Client: The target is an EfeO-type cupredoxin-like domain-containing protein.

Target sequence: MIKRLLNQCMCFLLLLSFNATSKEYLIVLKDHLFYPSQIIIPVNKKVKLLIENQDSTPEEFDSFDLNREKVLYPNRKSIIYIGPLSKGHYEFFGEFSPNTARGVVIVSDEEGQHADN

Starting minibinder: DFERRRRFLRWELRKIGRTADLFFADEAERRRRRRLGRRRLAELERIDDPAGYRRLAREVARELRQAAPVYGNLVRRLERFAADPDAALQ

Modelled complex:
Amino acid sequence: MIKRLLNQCMCFLLLLSFNATSKEYLIVLKDHLFYPSQIIIPVNKKVKLLIENQDSTPEEFDSFDLNREKVLYPNRKSIIYIGPLSKGHYEFFGEFSPNTARGVVIVSDEEGQHADN
Amino acid sequence: DFERRRRFLRWELRKIGRTADLFFADEAERRRRRRLGRRRLAELERIDDPAGYRRLAREVARELRQAAPVYGNLVRRLERFAADPDAALQ
Repeated sequence: MIKRLLNQCMCFLLLLSFNATSKEYLIVLKDHLFYPSQIIIPVNKKVKLLIENQDSTPEEFDSFDLNREKVLYPNRKSIIYIGPLSKGHYEFFGEFSPNTARGVVIVSDEEGQHADN
Repeated sequence: DFERRRRFLRWELRKIGRTADLFFADEAERRRRRRLGRRRLAELERIDDPAGYRRLAREVARELRQAAPVYGNLVRRLERFAADPDAALQ
């Protein structure tokens, strides 16, 4: 019993230690604003955006250049995969609040930098 | 180029039914908007000239402006496209 549980835990730990999974970037939508509004991701890598809509109204993540659109239901989290992408700036916006809910994905050689500024 | 214009219009037209599903309580109204979206998407795929893309954008923008304010941002993007597709797709 105990040895079997330890082996299962080791398998889970090995899966978690693999760096083959997509890096995850958390975005919060609150008061019709994306936080952070600027995200830096590495070139030629597939990444995961986890977007939590903390507003009580629906929204839609929309980006023609990222080729992505997804409804952001109130008080729910949504997952959007992007990339691999070449270097560049890829704007996104909220379909129903585009003057405030705006942001940009910056694709560069520098991984892990803060996107706030 | 015409492929990027078609892709833009396809993207915008797919929002017609989706927006209605999110904001209209009346199922008959949601079905009507889904049908409008499907009809205009089918029309788009038969268009192969610049005037046709601009005309489609203008017609849809007019229809949506009269339908509900929630379409306002979609209407503005379609109107910009109809006025100057190259500028709209920058």

Consultant: Nothing here is measured in a lab: the structures are predicted, and each effect is judged from a model's assessment of the interface.

Client: What does Phe23→Leu do in the binder's first helix?

Consultant: Predicted binding is reduced. Phe23 rests against the target's Pro58 and Phe96, while leucine reaches only Phe96. The binder's Arg18 also loses touch with target Val71, and its Val70 with Phe96. The smaller side chain probably cannot span this hydrophobic patch.

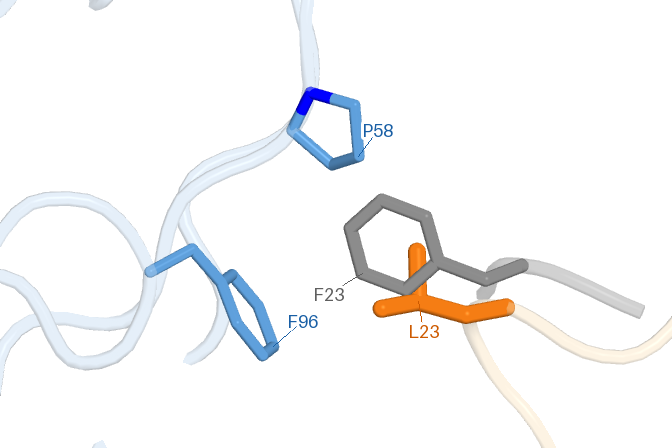
Phe23→Leu beside Pro58 and Phe96, with the old side chain gray, the new one orange and target residues blue. In every panel, a dashed line is a polar contact in that particular model; only those that persist from model to model count as bonds in the text.

Client: And Phe23→His?

Consultant: The predicted effect is negative. Histidine also keeps the target's Phe96 and loses Pro58. Aromatic character alone seems insufficient, since this ring is smaller and more polar than phenylalanine's.

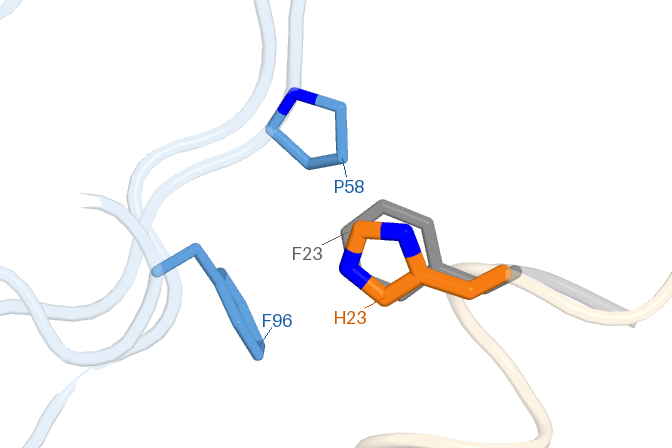
Phe23→His with the target's Pro58 and Phe96.

Client: How does Val70→Ala fare, in a binder loop?

Consultant: It is computed to be unfavorable. Valine leans on the target's Phe96, whereas alanine makes no lasting contact. Binder Leu22 picks up target Pro58, but Phe23 loses it, and binder Lys15 loses its salt bridge to Glu60. Valine's extra bulk may help seat the binder around Phe96.

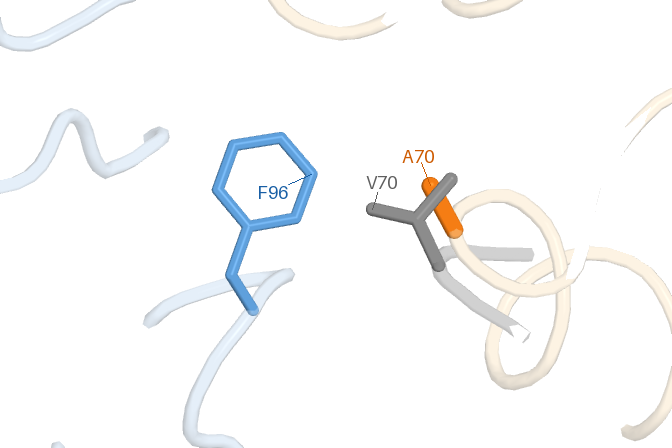
Val70→Ala with the target's Phe96.

Client: What about Arg18→Glu, in the first helix?

Consultant: That variant is far less likely to bind, by the model. Arg18 forms salt bridges with the target's Glu60 and Glu69 and lies against Glu69 and Val71. Glutamate puts a negative charge beside those two acids, presumably turning attraction into repulsion.

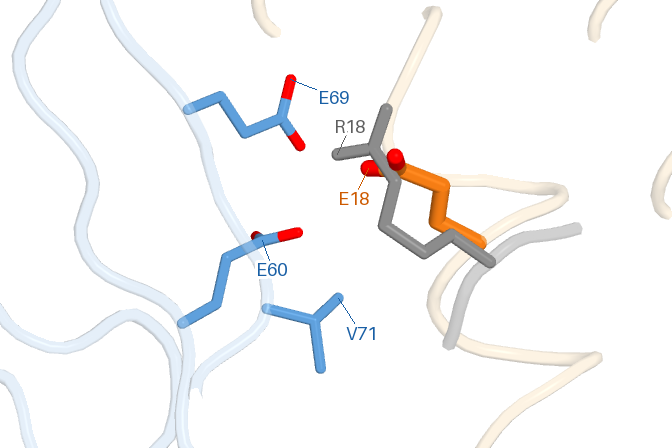
Arg18→Glu with the target's Glu60, Glu69 and Val71.

Client: What happens with Arg7→Gln, near the start of that helix?

Consultant: Predicted binding is reduced. Arg7 lies along the target's Phe64 and hydrogen-bonds to its backbone and to Asn67. Glutamine keeps none of this reliably, and the salt bridge from binder Arg4 to target Asp65 also goes. Glutamine can donate hydrogen bonds, but probably lacks the reach.

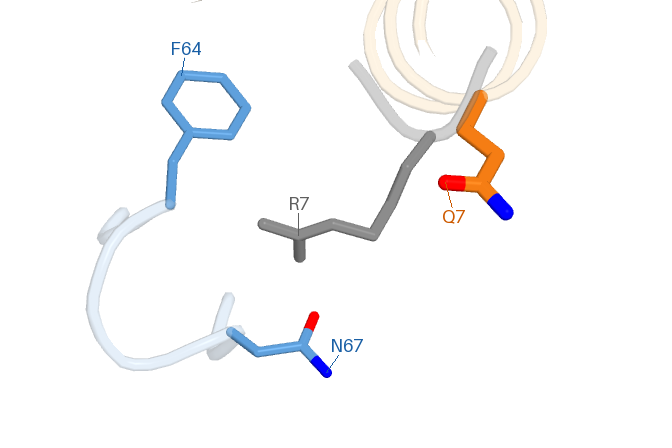
Arg7→Gln with the target's Phe64 and Asn67.

Client: And Arg18→Gln?

Consultant: The predicted effect is negative, though less so than with glutamate. Glutamine only grazes the target's Glu60 and Glu69, and both salt bridges vanish. This suggests that avoiding repulsion is not enough, and that arginine's charge and length contribute.

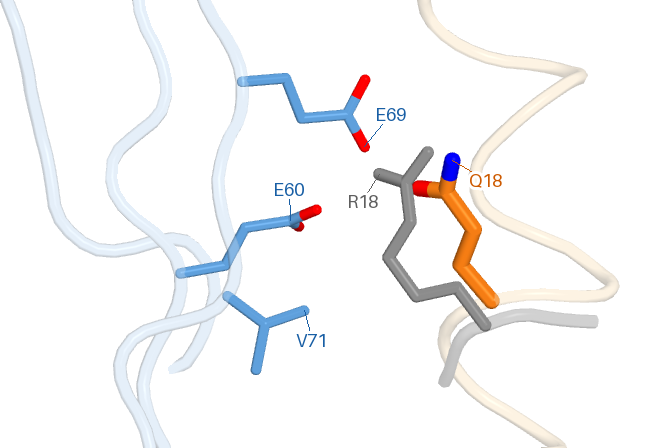
Arg18→Gln with the target's Glu60, Glu69 and Val71.

Client: What does Leu22→Tyr do, one helical turn along?

Consultant: It is computed to be strongly unfavorable. Leu22 nestles against the target's Val71 and Phe96. Tyrosine keeps Val71 and adds Pro58 and Tyr73, but gives up Phe96. Binder Val70 loses Phe96 too, and Arg18 loses Val71. The bulky ring may disturb the fit around Phe96 more than its new contacts repay.

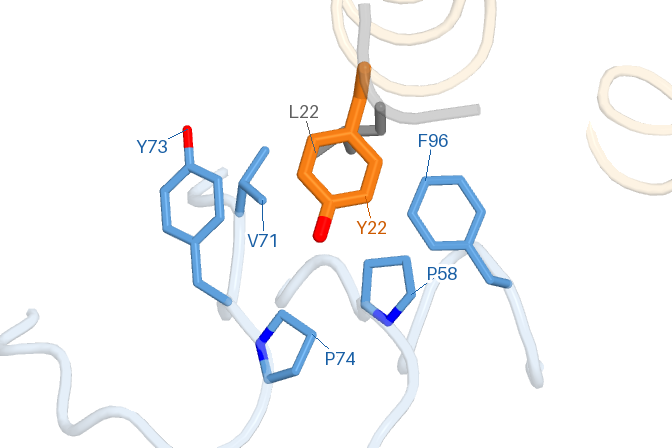
Leu22→Tyr with the target's Pro58, Val71, Tyr73 and Phe96.

Client: How about Leu22→Lys?

Consultant: By the model, it is less likely to bind. Lysine trades leucine's hydrophobic contacts for a salt bridge to target Glu60. Meanwhile, binder Lys15 loses its bridge to Glu60, Arg14 its bridge to Glu69, and Arg7 its hydrogen bond to the Phe64 backbone. The new charge may merely compete for an acid that already has partners.

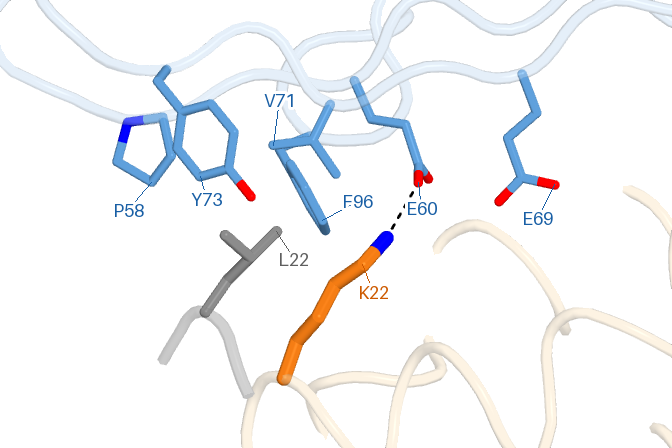
Leu22→Lys with the target's Glu60, Val71, Phe96 and neighboring residues.

Client: What comes of Lys15→Tyr, also in the first helix?

Consultant: Predicted binding is sharply reduced. Lys15 bridges the target's Glu60, Asp62 and Glu69 and rests against Glu95. With tyrosine, the model cannot place the binder reliably, so there are no new contacts to interpret. A bulky, neutral ring is plausibly a poor match for this acidic cluster.

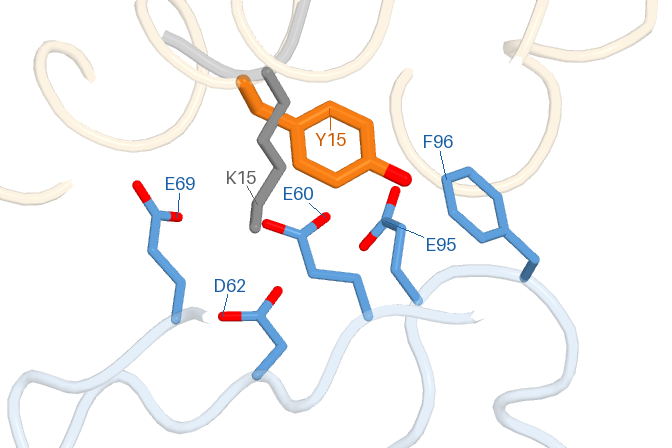
Lys15→Tyr, with the variant laid onto the earlier design's pose, near the target's Glu60, Asp62, Glu69 and Glu95.

Client: And Leu74→Asn, in the binder's fourth helix?

Consultant: The predicted effect is positive, and this variant becomes the current lead. Leucine and asparagine both just brush the target's Glu95, so the contacts don't explain the gain. A polar side chain might sit more comfortably near that acid, but this is conjecture.

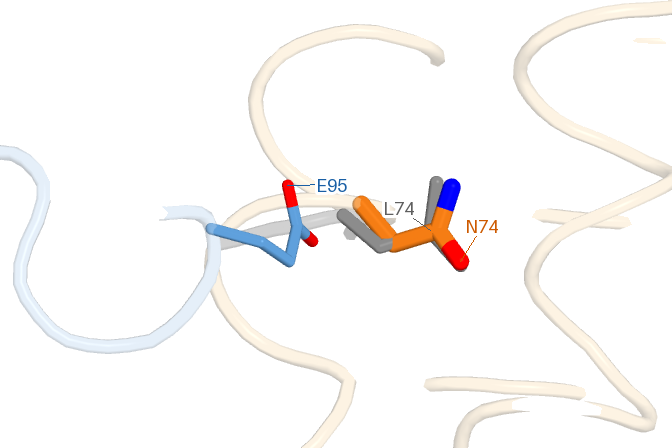
Leu74→Asn with the target's Glu95.

Client: With Asn74 in place, what does Trp11→Phe do in the first helix?

Consultant: Predicted binding is improved, so the current lead now carries both edits. Tryptophan contacts the target's Asp62, Ser63, Phe64, Glu69 and Phe93. Phenylalanine keeps Phe64 and Glu69 and swaps the others for Asn67 and Arg68, while binder Arg4 loses its bridge to Asp65. The smaller ring may settle more easily against this stretch of the target.

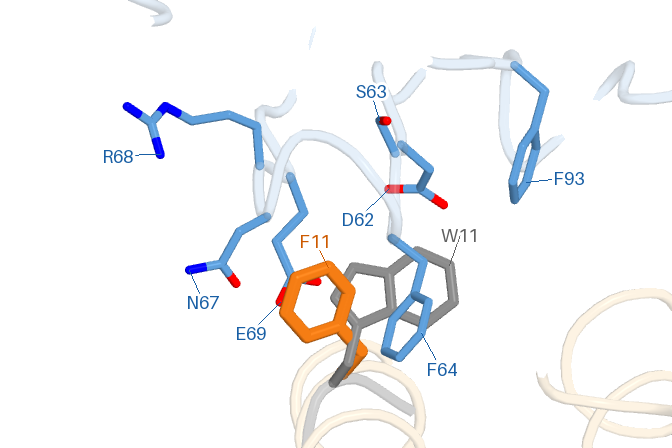
Trp11→Phe with the target's Asp62, Ser63, Phe64, Asn67, Arg68, Glu69 and Phe93.

Client: How does Arg18→Asn compare with the current lead?

Consultant: It is much less likely to bind, by the model. Arginine's salt bridges to target Glu60 and Glu69 give way to glancing contacts with those residues and Val71. Binder Phe11 shifts from Asn67 toward Asp62 and Ser63, and Lys15 loses a bridge to Glu95. Like glutamine, asparagine appears to lack the necessary charge and reach.

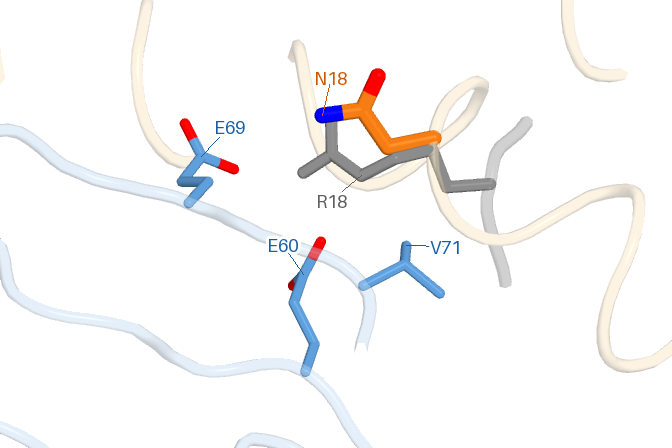
Arg18→Asn with the target's Glu60, Glu69 and Val71.

Client: What about Phe23→Leu on the current lead?

Consultant: Here the predicted effect is strongly negative. Leucine again keeps the target's Phe96 and loses Pro58. Although binder Phe11 gains Ser63, Lys15 loses its bridges to Glu60 and Glu95, and Arg18 its bridge to Glu60. Phe23 may therefore help hold the helix where its charges meet their partners.

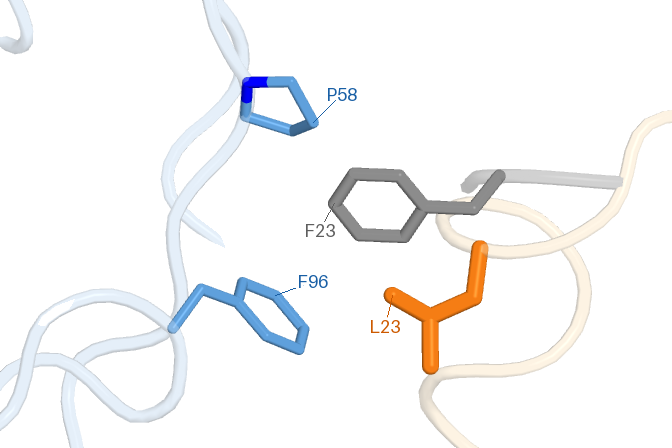
Phe23→Leu with the target's Pro58 and Phe96.

Client: And Phe24→Leu, in the adjoining loop?

Consultant: Predicted binding is essentially unchanged, and the current lead keeps Phe24. Neither side chain makes a persistent contact with the target, which probably explains why the same substitution matters so much less one residue along.

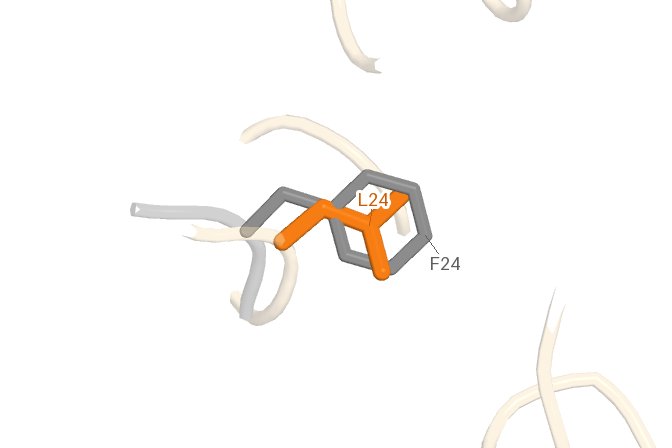
Phe24→Leu, with no target residue close enough to be drawn.

Client: What is the effect of Lys15→Arg?

Consultant: It is computed to be unfavorable. In the current lead, lysine bridges four target acids: Glu60, Asp62, Glu69 and Glu95. Arginine lies against and bridges only Asp62 and Glu95. The charge is the same, so shape probably matters, with lysine's compact tip fitting among the acids better than arginine's broad, flat one.

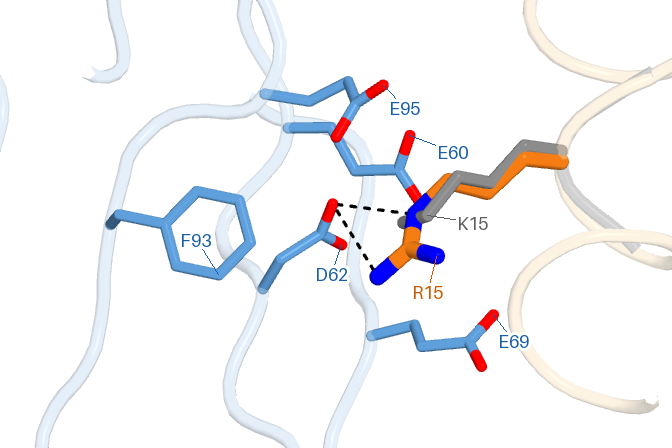
Lys15→Arg with the target's Glu60, Asp62, Glu69, Phe93 and Glu95.

Client: And Lys15→Glu?

Consultant: Predicted binding is greatly reduced. The binder adopts a different pose, in which Glu15 touches the target's Tyr35 and lysine's salt bridges are gone. Repulsion from the acidic cluster likely disfavors the original placement.

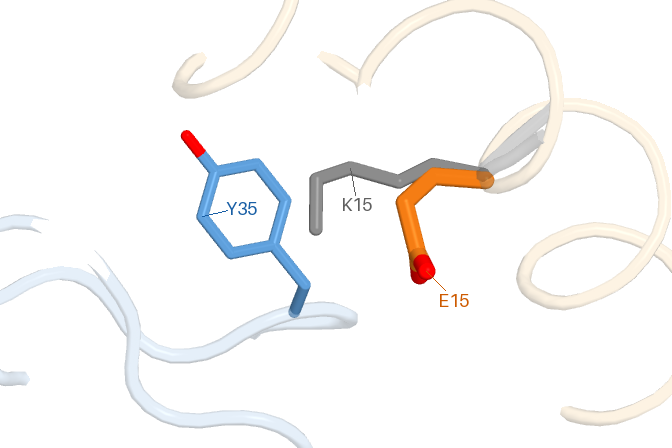
Lys15→Glu near the target's Tyr35, with the old binder laid onto the new pose.

Client: How does Arg18→Tyr fare?

Consultant: The model finds it far less likely to bind. Tyrosine only skims the target's Glu60 and Glu69, where arginine forms salt bridges. Size without a positive charge seems to be no substitute.

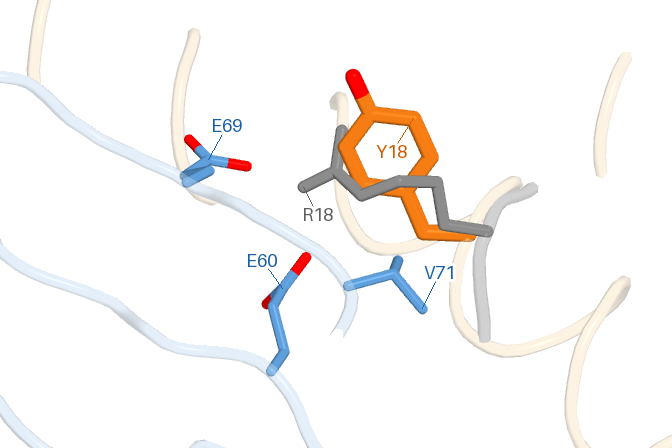
Arg18→Tyr with the target's Glu60, Glu69 and Val71.

Client: Which design comes out best overall?

Consultant: The one carrying Trp11→Phe + Leu74→Asn. Its predicted binding is greatly improved over the starting design, and the model is confident in its interface.

Final sequence: DFERRRRFLRFELRKIGRTADLFFADEAERRRRRRLGRRRLAELERIDDPAGYRRLAREVARELRQAAPVYGNNVRRLERFAADPDAALQ

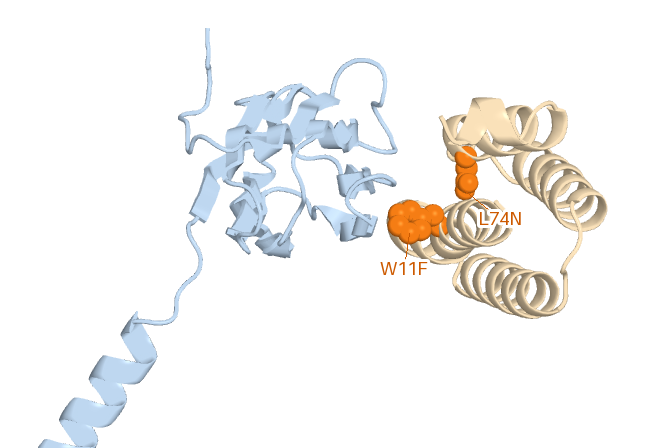
The whole final complex, with the target pale blue, the binder pale orange and the side chains that differ from the start as orange spheres.

Client: So what does this target want from a binder?

Consultant: The predictions favor positive charges facing its acidic cluster, with well-fitted hydrophobic groups on either side. At the center, they favor lysine at binder position 15, among the target's Glu60, Asp62, Glu69 and Glu95, and arginine at 18, spanning Glu60 and Glu69.

On one side, the target's Phe96 is surrounded by the binder's Thr19, Leu22, Phe23 and Val70. The predictions prefer leucine at 22, phenylalanine at 23, where it also reaches Pro58, and valine over alanine at 70. On the other side, around target Phe64, they prefer a long hydrogen-bonding arginine at 7 and phenylalanine over tryptophan at 11. Asparagine is favored over leucine at 74, for unclear reasons.

The binder's Phe8 and Leu89 also contact Phe64, its Asn73 hydrogen-bonds to the Glu95 backbone, and its Arg77 bridges Glu95, though no variant tests these.

The predictions argue against acidic or neutral replacements at binder positions 15 and 18, arginine at 15, a bulky ring or a charge at 22, and smaller side chains at 7, 23 or 70.